Q: The target is a DUF1508 domain-containing protein from Bacillales. The site is mostly β-strand, with charged and amide side chains among a few greasy ones, so a binder must make up for the water it strips from polar groups. How does this antibody Fv approach that?

Target: MEGNIQVNGKHYQCECTYDGDSQYNVQVRNGKNVVANYKISAGSEGEVLESAQAHFAADVELGNVKG

Starting Fv: VH: EVQLVESGGGLVQPGGSLRLSCAASGFTLSNNTINWVRQAPGKGLEWVGEILILLGIVTTHYAESVKGRFTISRDDSKNSLYLQMNSLKTEDTAVYYCARVPLKLFGIYLGDPDDAPWGQGTTVTVSS VL: DIVMTQTPLSLSVTPGQPASISCKSSQSLVDSDGDTLLNWVLQKPGQSPQRLIYEVSNRDSGVPDRFSGSGSGTDFTLKISRVEAEDVGVYYCMQEFWGLTFGQGTKLEIK

Structure prediction before any mutation:
């Protein structure tokens, strides 16, 4: 499953892979660069993307990843 | 020297199945992006799909024309990828190539971006 | 999907003369590190495709310096300063930002 998130006006691609037991692996990509990787518990793909956006936005604000 | 070699092409009837192989040498498939690209007779290059392998996690993406019919998988013990092609149509007739594309993790290349081999191709003919 | 538009689709060139091929992408190919993920691929008659230039302007090993690539963001150009008989084939621009997509190809022929 793939989706798009936006932080600070920039778009990022999210690659979400169901890992069983309501867990998702989410790789946040900017082109060929995987800029973040999360494991997220969620009941649906929509919930996964919202959680990934929140995590990534926080990481960008804290300087944990390049935005 | 990095190389990719395709095999498994042949003649198959519409509705049939075929499995192509892409064997890698000189690098490991882990932490890489490998793509399948095809070329119909007399036509240009068309992307088929990709497999991204990062930290043991495998993700795949497919062109709309092959979604639900084609599956990319790997066998790390043979350092090889497979393209499983099901429900084949005459428009799937092509030479099939695999090609490496560099991947970054957190801004750092996971292999030399100067090494982007294409295989020599394997021919698939779908005809009754 | 990132659409690649290539012009011209065919070139007929006298040996020793220059050639220029234009490529436009439907969106920026610049990643977060400032790398521009645009390549040029050559398919000579009867051969498999081979990468010629990567990241806009970097020539692969063994590619003559008469080949040069340039461009930014969405607009790219491949130039051959002096076309030789061995340069015949089909030239594709290819993005590798998201998946791979190709221009329609430019067939280069010798007059």
């Amino acid at each position: 499953m793939e989706g798009n998130i936006q932080v600070n006006g920039k778009h990022y691609q999210c690659e979400c892979t169901y890992d069983g037991d309501s867990q998702y692996n989410v790789q946040v990509r900017n082109g060929k660069n995987v800029v973040a990787n999360y494991k997220i518990s969620a009941g649906s793909e929509g919930e996964v993307l919202e959680s990934a956006q929140a995590h990534f936005a926080a990481d960008v604000e804290l300087g944990n990843v390049k935005g | 020297e990095v190389q990719l070699v395709e095999s498994g092409g042949g003649l198959v009837q519409p509705g049939g199945s075929l499995r192509l192989s892409c064997a890698a040498s000189g690098f490991t498939l882990s932490n890489n992006t490998i793509n399948w690209v095809r070329q119909a007779p007399g036509k240009g290059l068309e992307w088929v799909g990709e497999i991204l392998i990062l930290l043991g996690i495998v993700t795949t993406h497919y062109a709309e024309s092959v979604k639900g019919r084609f599956t990319i998988s790997r066998d790390d013990s043979k350092n090889s990828l497979y393209l499983q092609m099901n429900s084949l149509k005459t428009e799937d007739t092509a030479v099939y190539y695999c090609a490496r594309v560099p991947l970054k993790l957190f801004g750092i290349y996971l292999g030399d971006p100067d090494d982007a081999p294409w295989g020599q191709g394997t021919t698939v003919t779908v005809s009754s | 999907d990132i659409v690649m538009t290539q012009t011209p689709l065919s070139l007929s060139v006298t040996p020793g003369q220059p050639a220029s091929i234009s490529c436009k992408s439907s969106q920026s190919l610049v990643d977060s590190d400032g790398d521009t993920l645009l390549n040029w691929v050559l398919q000579k008659p009867g051969q498999s495709p081979q990468r010629l230039i990567y990241e806009v302007s970097n020539r692969d090993s063994g590619v003559p310096d008469r080949f040069s690539g340039s461009g930014s963001g969405t607009d790219f150009t491949l130039k051959i300063s002096r076309v030789e008989a061995e340069d015949v084939g089909v030239y594709y621009c290819m993005q590798e930002f998201w998946g791979l997509t190709f221009g329609q190809g430019t067939k280069l022929e010798i007059k």

A: Every structure and outcome here is computed from models of the complex, not measured. Numbering runs sequentially along each chain. CDR-H3 pairs its backbone with target K32 and V34, heavy-chain E50 forms a salt bridge with target R29, and the light chain gathers around target N30 to N33. This design is the first incumbent, the best so far, against which a candidate is judged.

Q: What does heavy-chain F106M+G107F do?

A: It is predicted to weaken binding. Both original residues hydrogen-bond through their backbones to target N33, and F106 also pairs with target V34 and rests against V35 and A36. The candidate has no reliable placement, so its contacts are unknown. Replacing glycine may crowd the loop, but neither edit can be blamed alone.

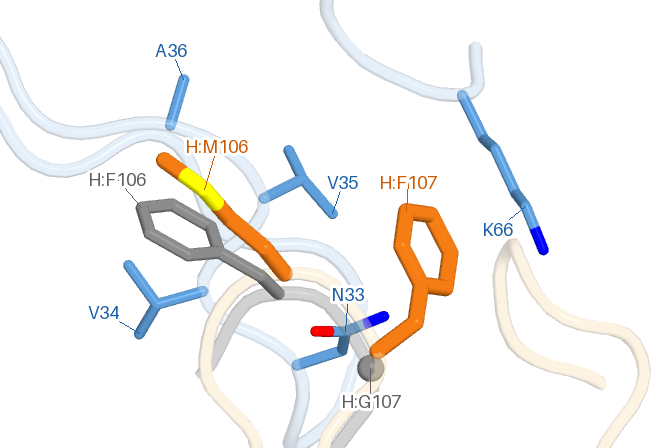
Heavy-chain F106M+G107F near target N33 to A36, with old side chains gray, new ones orange and target residues blue. Here and below, any dashes link polar atoms that lie close in one sampled model; some don't hold up in repeat predictions, and the text doesn't count them.

Q: And light-chain G99M?

A: Weaker binding is predicted. The glycine only grazes target K32, and the methionine version cannot be positioned with confidence, so contacts do not explain the loss.

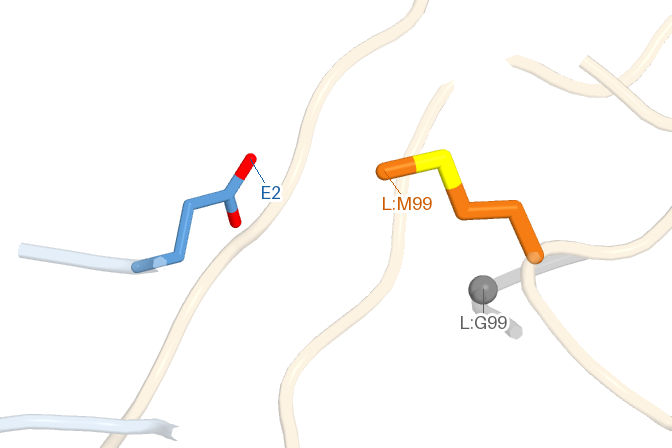
Light-chain G99M, shown with target E2.

Q: How does heavy-chain I57F fare?

A: This edit is predicted to weaken binding. The CDR-H2 isoleucine lies against target N25. A rigid ring may fit that spot poorly, though the new complex is too uncertain to show it.

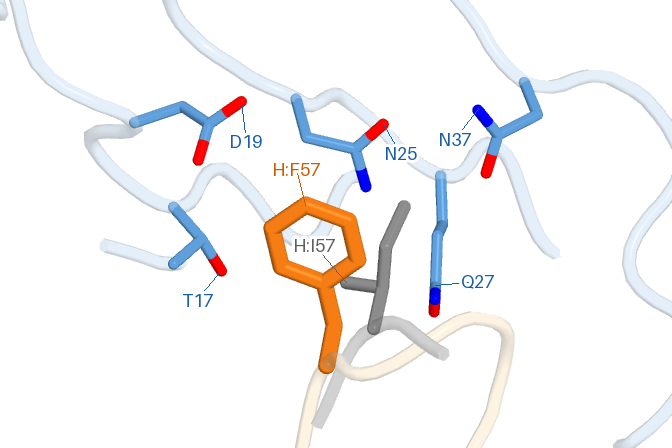
Heavy-chain I57F with target N25, Q27 and N37.

Q: What about light-chain S32A?

A: The prediction is weaker binding. This CDR-L1 serine hydrogen-bonds to target N33 and, through its backbone, to target N30. No dependable arrangement emerges for alanine, but its missing hydroxyl is a plausible cost.

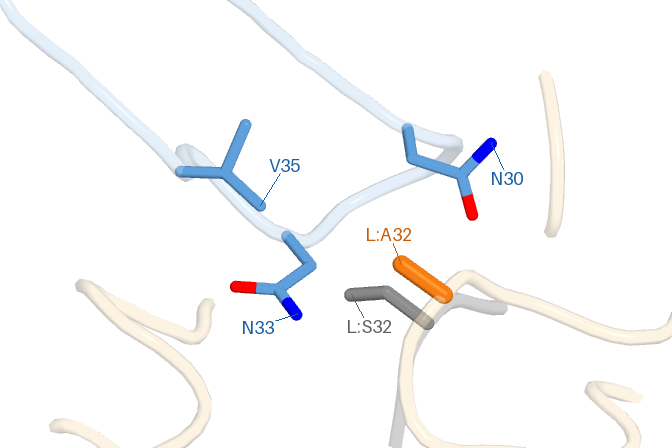
Light-chain S32A beside target N30, N33 and V35.

Q: Suppose heavy-chain L105I + light-chain S32I?

A: Together they are predicted to weaken binding. Heavy-chain L105 sits against target V34, and isoleucine moves its branch nearer the backbone, while light-chain S32 again loses its hydroxyl. Either could matter, and the candidate's geometry is unresolved.

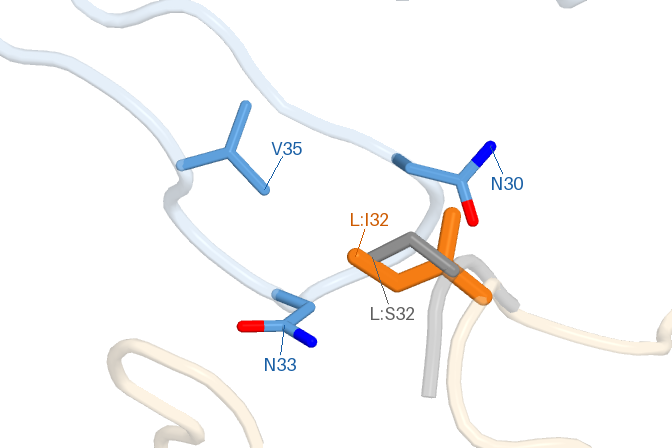
The light-chain S32I edit with target N30, N33 and V35.

Q: What happens with light-chain L37D?

A: It is predicted to strengthen binding and becomes the incumbent. Leucine in CDR-L1 simply leans on target K32, whereas aspartate keeps that contact and adds a hydrogen bond to the lysine's backbone. A negative group near a lysine probably helps too. Elsewhere, CDR-H2 gains contacts with target Q27 and N37, while hydrogen bonds from heavy-chain K104 to target K32 and light-chain D33 to target N33 disappear.

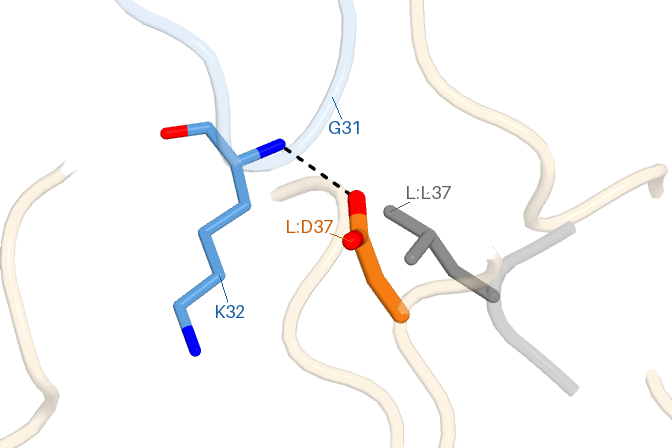
Light-chain L37D beside target G31 and K32.

Q: And heavy-chain L105Y on that background?

A: Predicted binding strengthens, so the tyrosine is carried forward. It retains leucine's contact with target V34 and reaches target N37, suggesting that a broad ring covers this strand better. Heavy-chain H61 also meets target E2, and light-chain D33 settles against target N33.

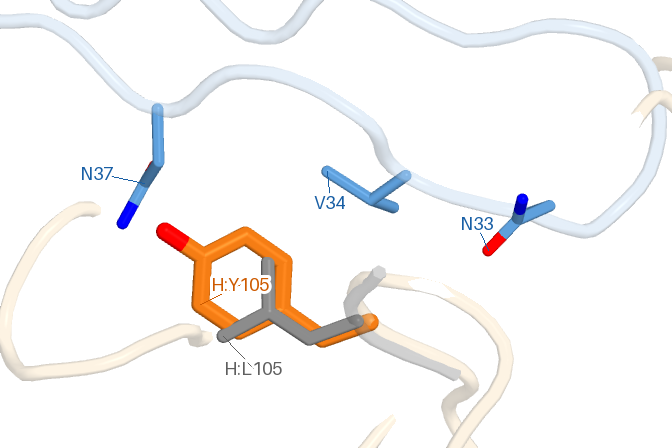
Heavy-chain L105Y with target N33, V34 and N37.

Q: What comes of heavy-chain L55E+F106L?

A: The pair is predicted to strengthen binding, and both edits join the incumbent. Heavy-chain position 55 only brushes target N37 before and after. Leucine at 106 preserves the backbone bonds to target N33 and V34 and the contact with V35, but not phenylalanine's reach to V65. Among other shifts, heavy-chain T59 gains a hydrogen bond to target E15, heavy-chain E50 comes near that same like-charged residue, and heavy-chain Y105 leaves target N37. These mixed changes give no clear cause, and neither edit earns separate credit.

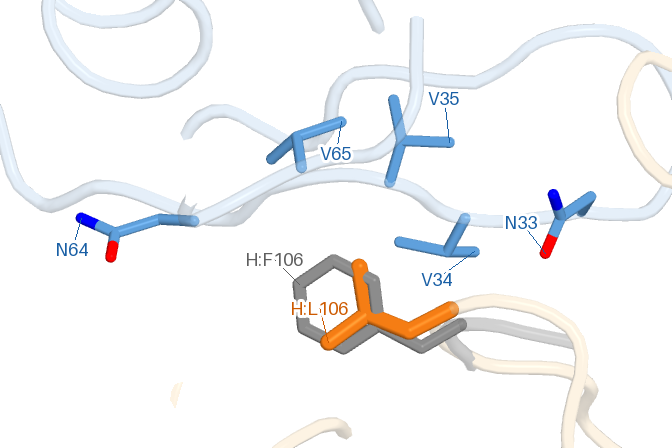
The heavy-chain F106L edit with target N33, V34, V35 and V65.

Q: What if light-chain D37L restores the leucine?

A: That is predicted to weaken binding greatly. Leucine still touches target K32 but cannot hydrogen-bond to its backbone. Bonds from heavy-chain I57 to target Q27 and heavy-chain T59 to target E15 go as well. The comparison favors aspartate in both directions, and it stays.

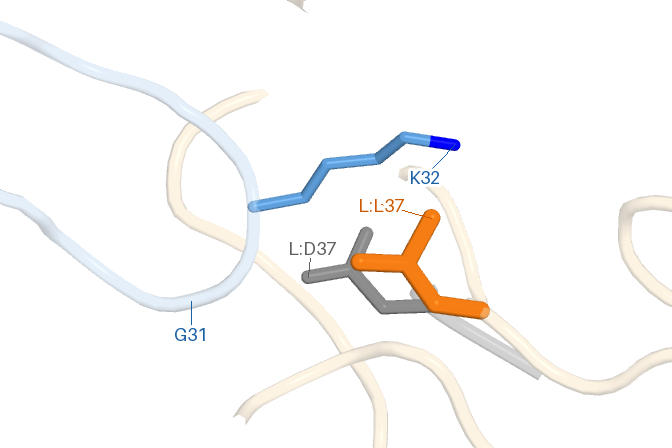
Light-chain D37L beside target G31 and K32.

Q: How about heavy-chain Y105R?

A: Binding is expected to weaken. Arginine keeps the contact with target V34 and even adds a hydrogen bond to the target V35 backbone, while light-chain D33 loses touch with target N33. The new bond may not repay the cost of exchanging a ring for a flexible, charged chain.

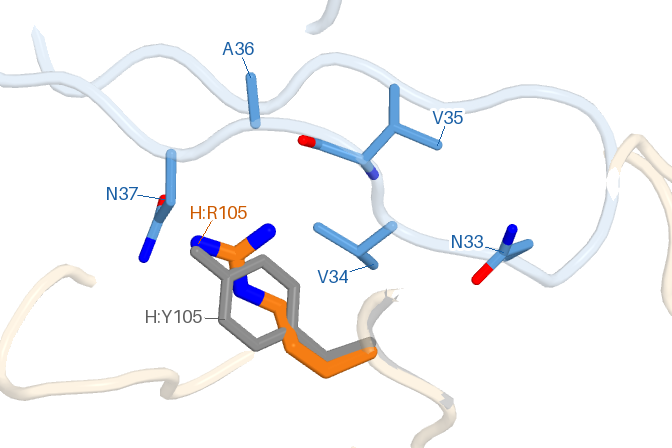
Heavy-chain Y105R along target N33 to N37.

Q: And light-chain E96K?

A: A large weakening of binding is predicted. In the incumbent, this CDR-L3 glutamate forms a salt bridge with target K32. The candidate yields no trustworthy structure, but reversing the charge would presumably turn attraction into repulsion.

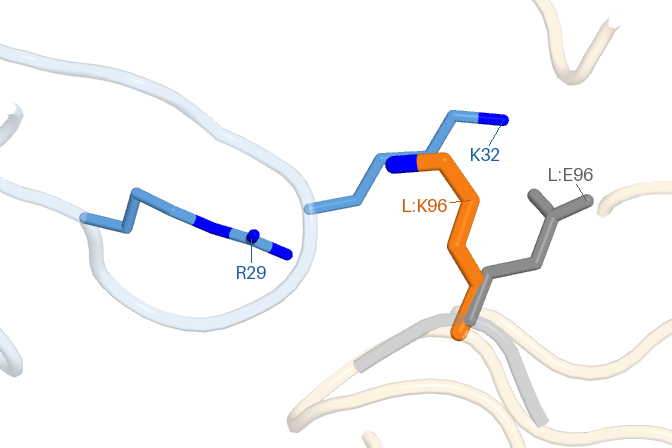
Light-chain E96K laid onto the incumbent's pose, with target R29 and K32.

Q: What does light-chain F97Y change?

A: Predicted binding stays about level, so phenylalanine remains. Either residue lies against target G31 and bonds through its backbone to target R29. The added hydroxyl finds no partner on the target, and heavy-chain T59 loses its bond to target E15 at no evident cost.

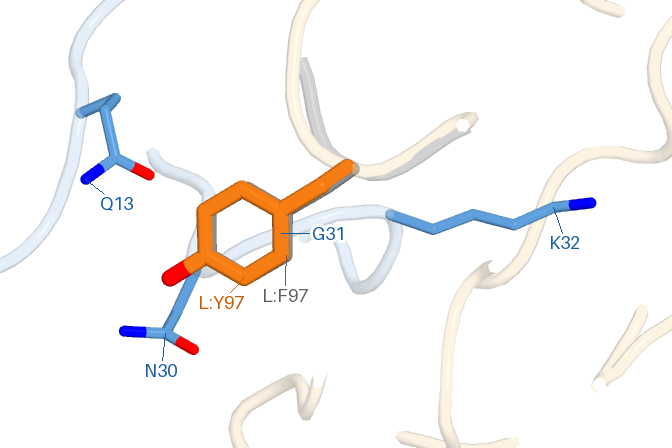
Light-chain F97Y with target Q13, N30, G31 and K32.

Q: What is the result of heavy-chain L103K?

A: It is predicted to weaken binding sharply. The CDR-H3 leucine hardly reaches target V34, but lysine presses against target R29 and K32, with its charge close to the arginine's. Repulsion probably outweighs the new hydrogen bonds from heavy-chain K104 and Y109 to target K32. CDR-H2 also loses bonds to target Q27 and E15.

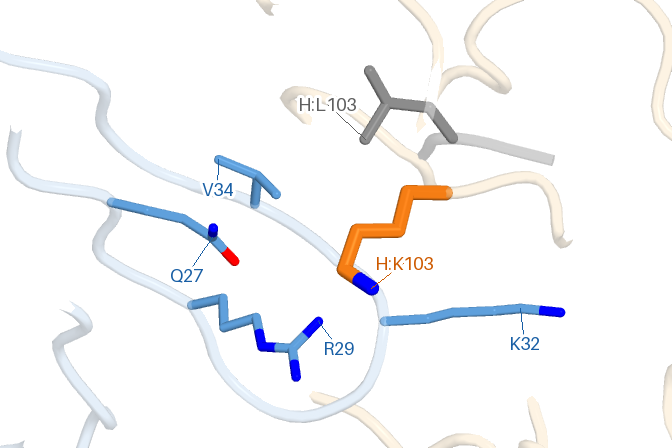
Heavy-chain L103K among target Q27, R29, K32 and V34.

Q: And light-chain V30T?

A: It leaves predicted binding essentially unchanged and is not kept. Valine and threonine are similar in shape, and both merely skim target N30.

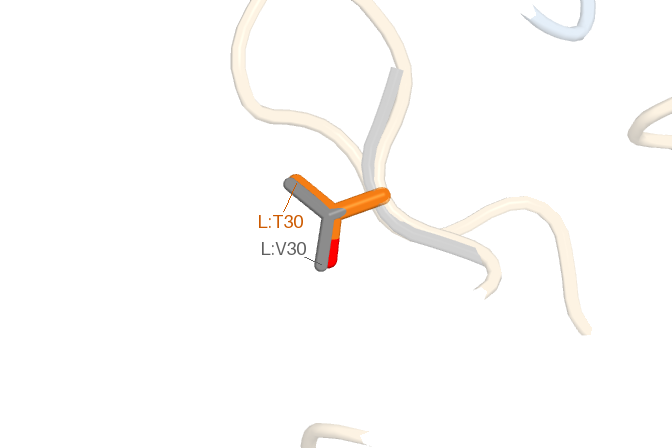
Light-chain V30T, with no target residue close enough to draw.

Q: How does heavy-chain Y105F compare?

A: The two are predicted to bind about equally, so tyrosine stays. Both rings rest on target V34. Given the poorer results for leucine and arginine, the ring seems to matter and the hydroxyl seems dispensable.

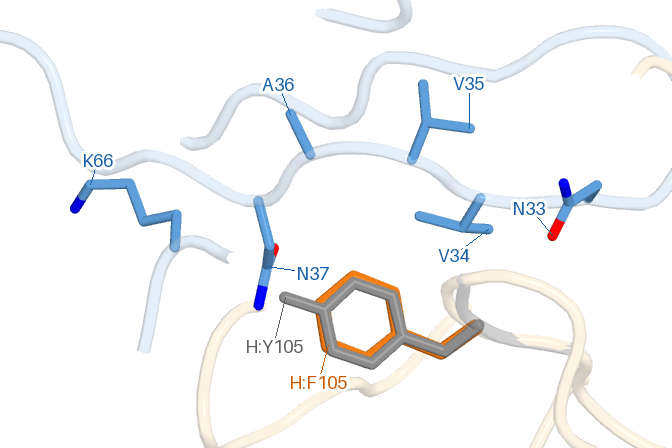
Heavy-chain Y105F with target N33 to N37 and K66.

Q: Which design is best overall?

A: The incumbent carrying heavy-chain L55E+L105Y+F106L and light-chain L37D. It is predicted to bind far more strongly than the start, and its interface is modelled with confidence.

Its sequence: VH: EVQLVESGGGLVQPGGSLRLSCAASGFTLSNNTINWVRQAPGKGLEWVGEILILEGIVTTHYAESVKGRFTISRDDSKNSLYLQMNSLKTEDTAVYYCARVPLKYLGIYLGDPDDAPWGQGTTVTVSS VL: DIVMTQTPLSLSVTPGQPASISCKSSQSLVDSDGDTDLNWVLQKPGQSPQRLIYEVSNRDSGVPDRFSGSGSGTDFTLKISRVEAEDVGVYYCMQEFWGLTFGQGTKLEIK

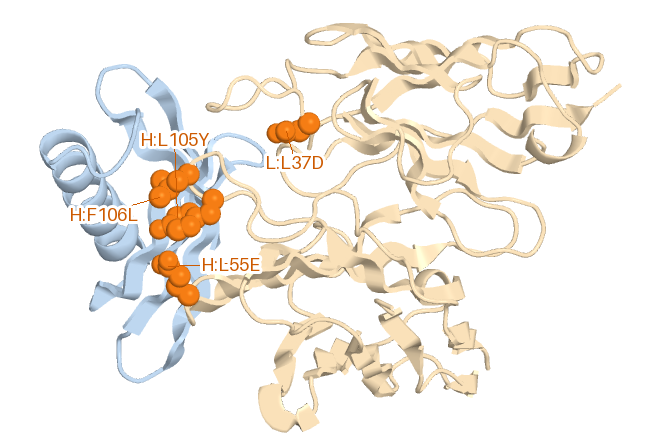
The whole final complex, with the target pale blue, the binder pale orange and side chains that differ from the start as orange spheres.

Q: So what does this target want from a binder?

A: The predictions favor acidic partners around target K32: light-chain D37 for its backbone and light-chain E96 for its charge. Along target N33 to V35, they favor CDR-H3 backbone hydrogen bonds, with an aromatic ring at heavy-chain 105 over target V34. Leucine serves at heavy-chain 106, though it is assessed only alongside heavy-chain E55. Light-chain 32 does better as a small hydrogen-bonding serine than as alanine, and heavy-chain 57 as isoleucine than as phenylalanine. Heavy-chain E50, T59 and H61 and light-chain W98 cover the strands around target E15 and R29, but no edit probes them.

Above all, the predictions argue against positive charge near target R29 and K32, and against returning light-chain 37 to leucine. With less certainty, they also discourage bulky replacements for the glycines at light-chain 99 and heavy-chain 107.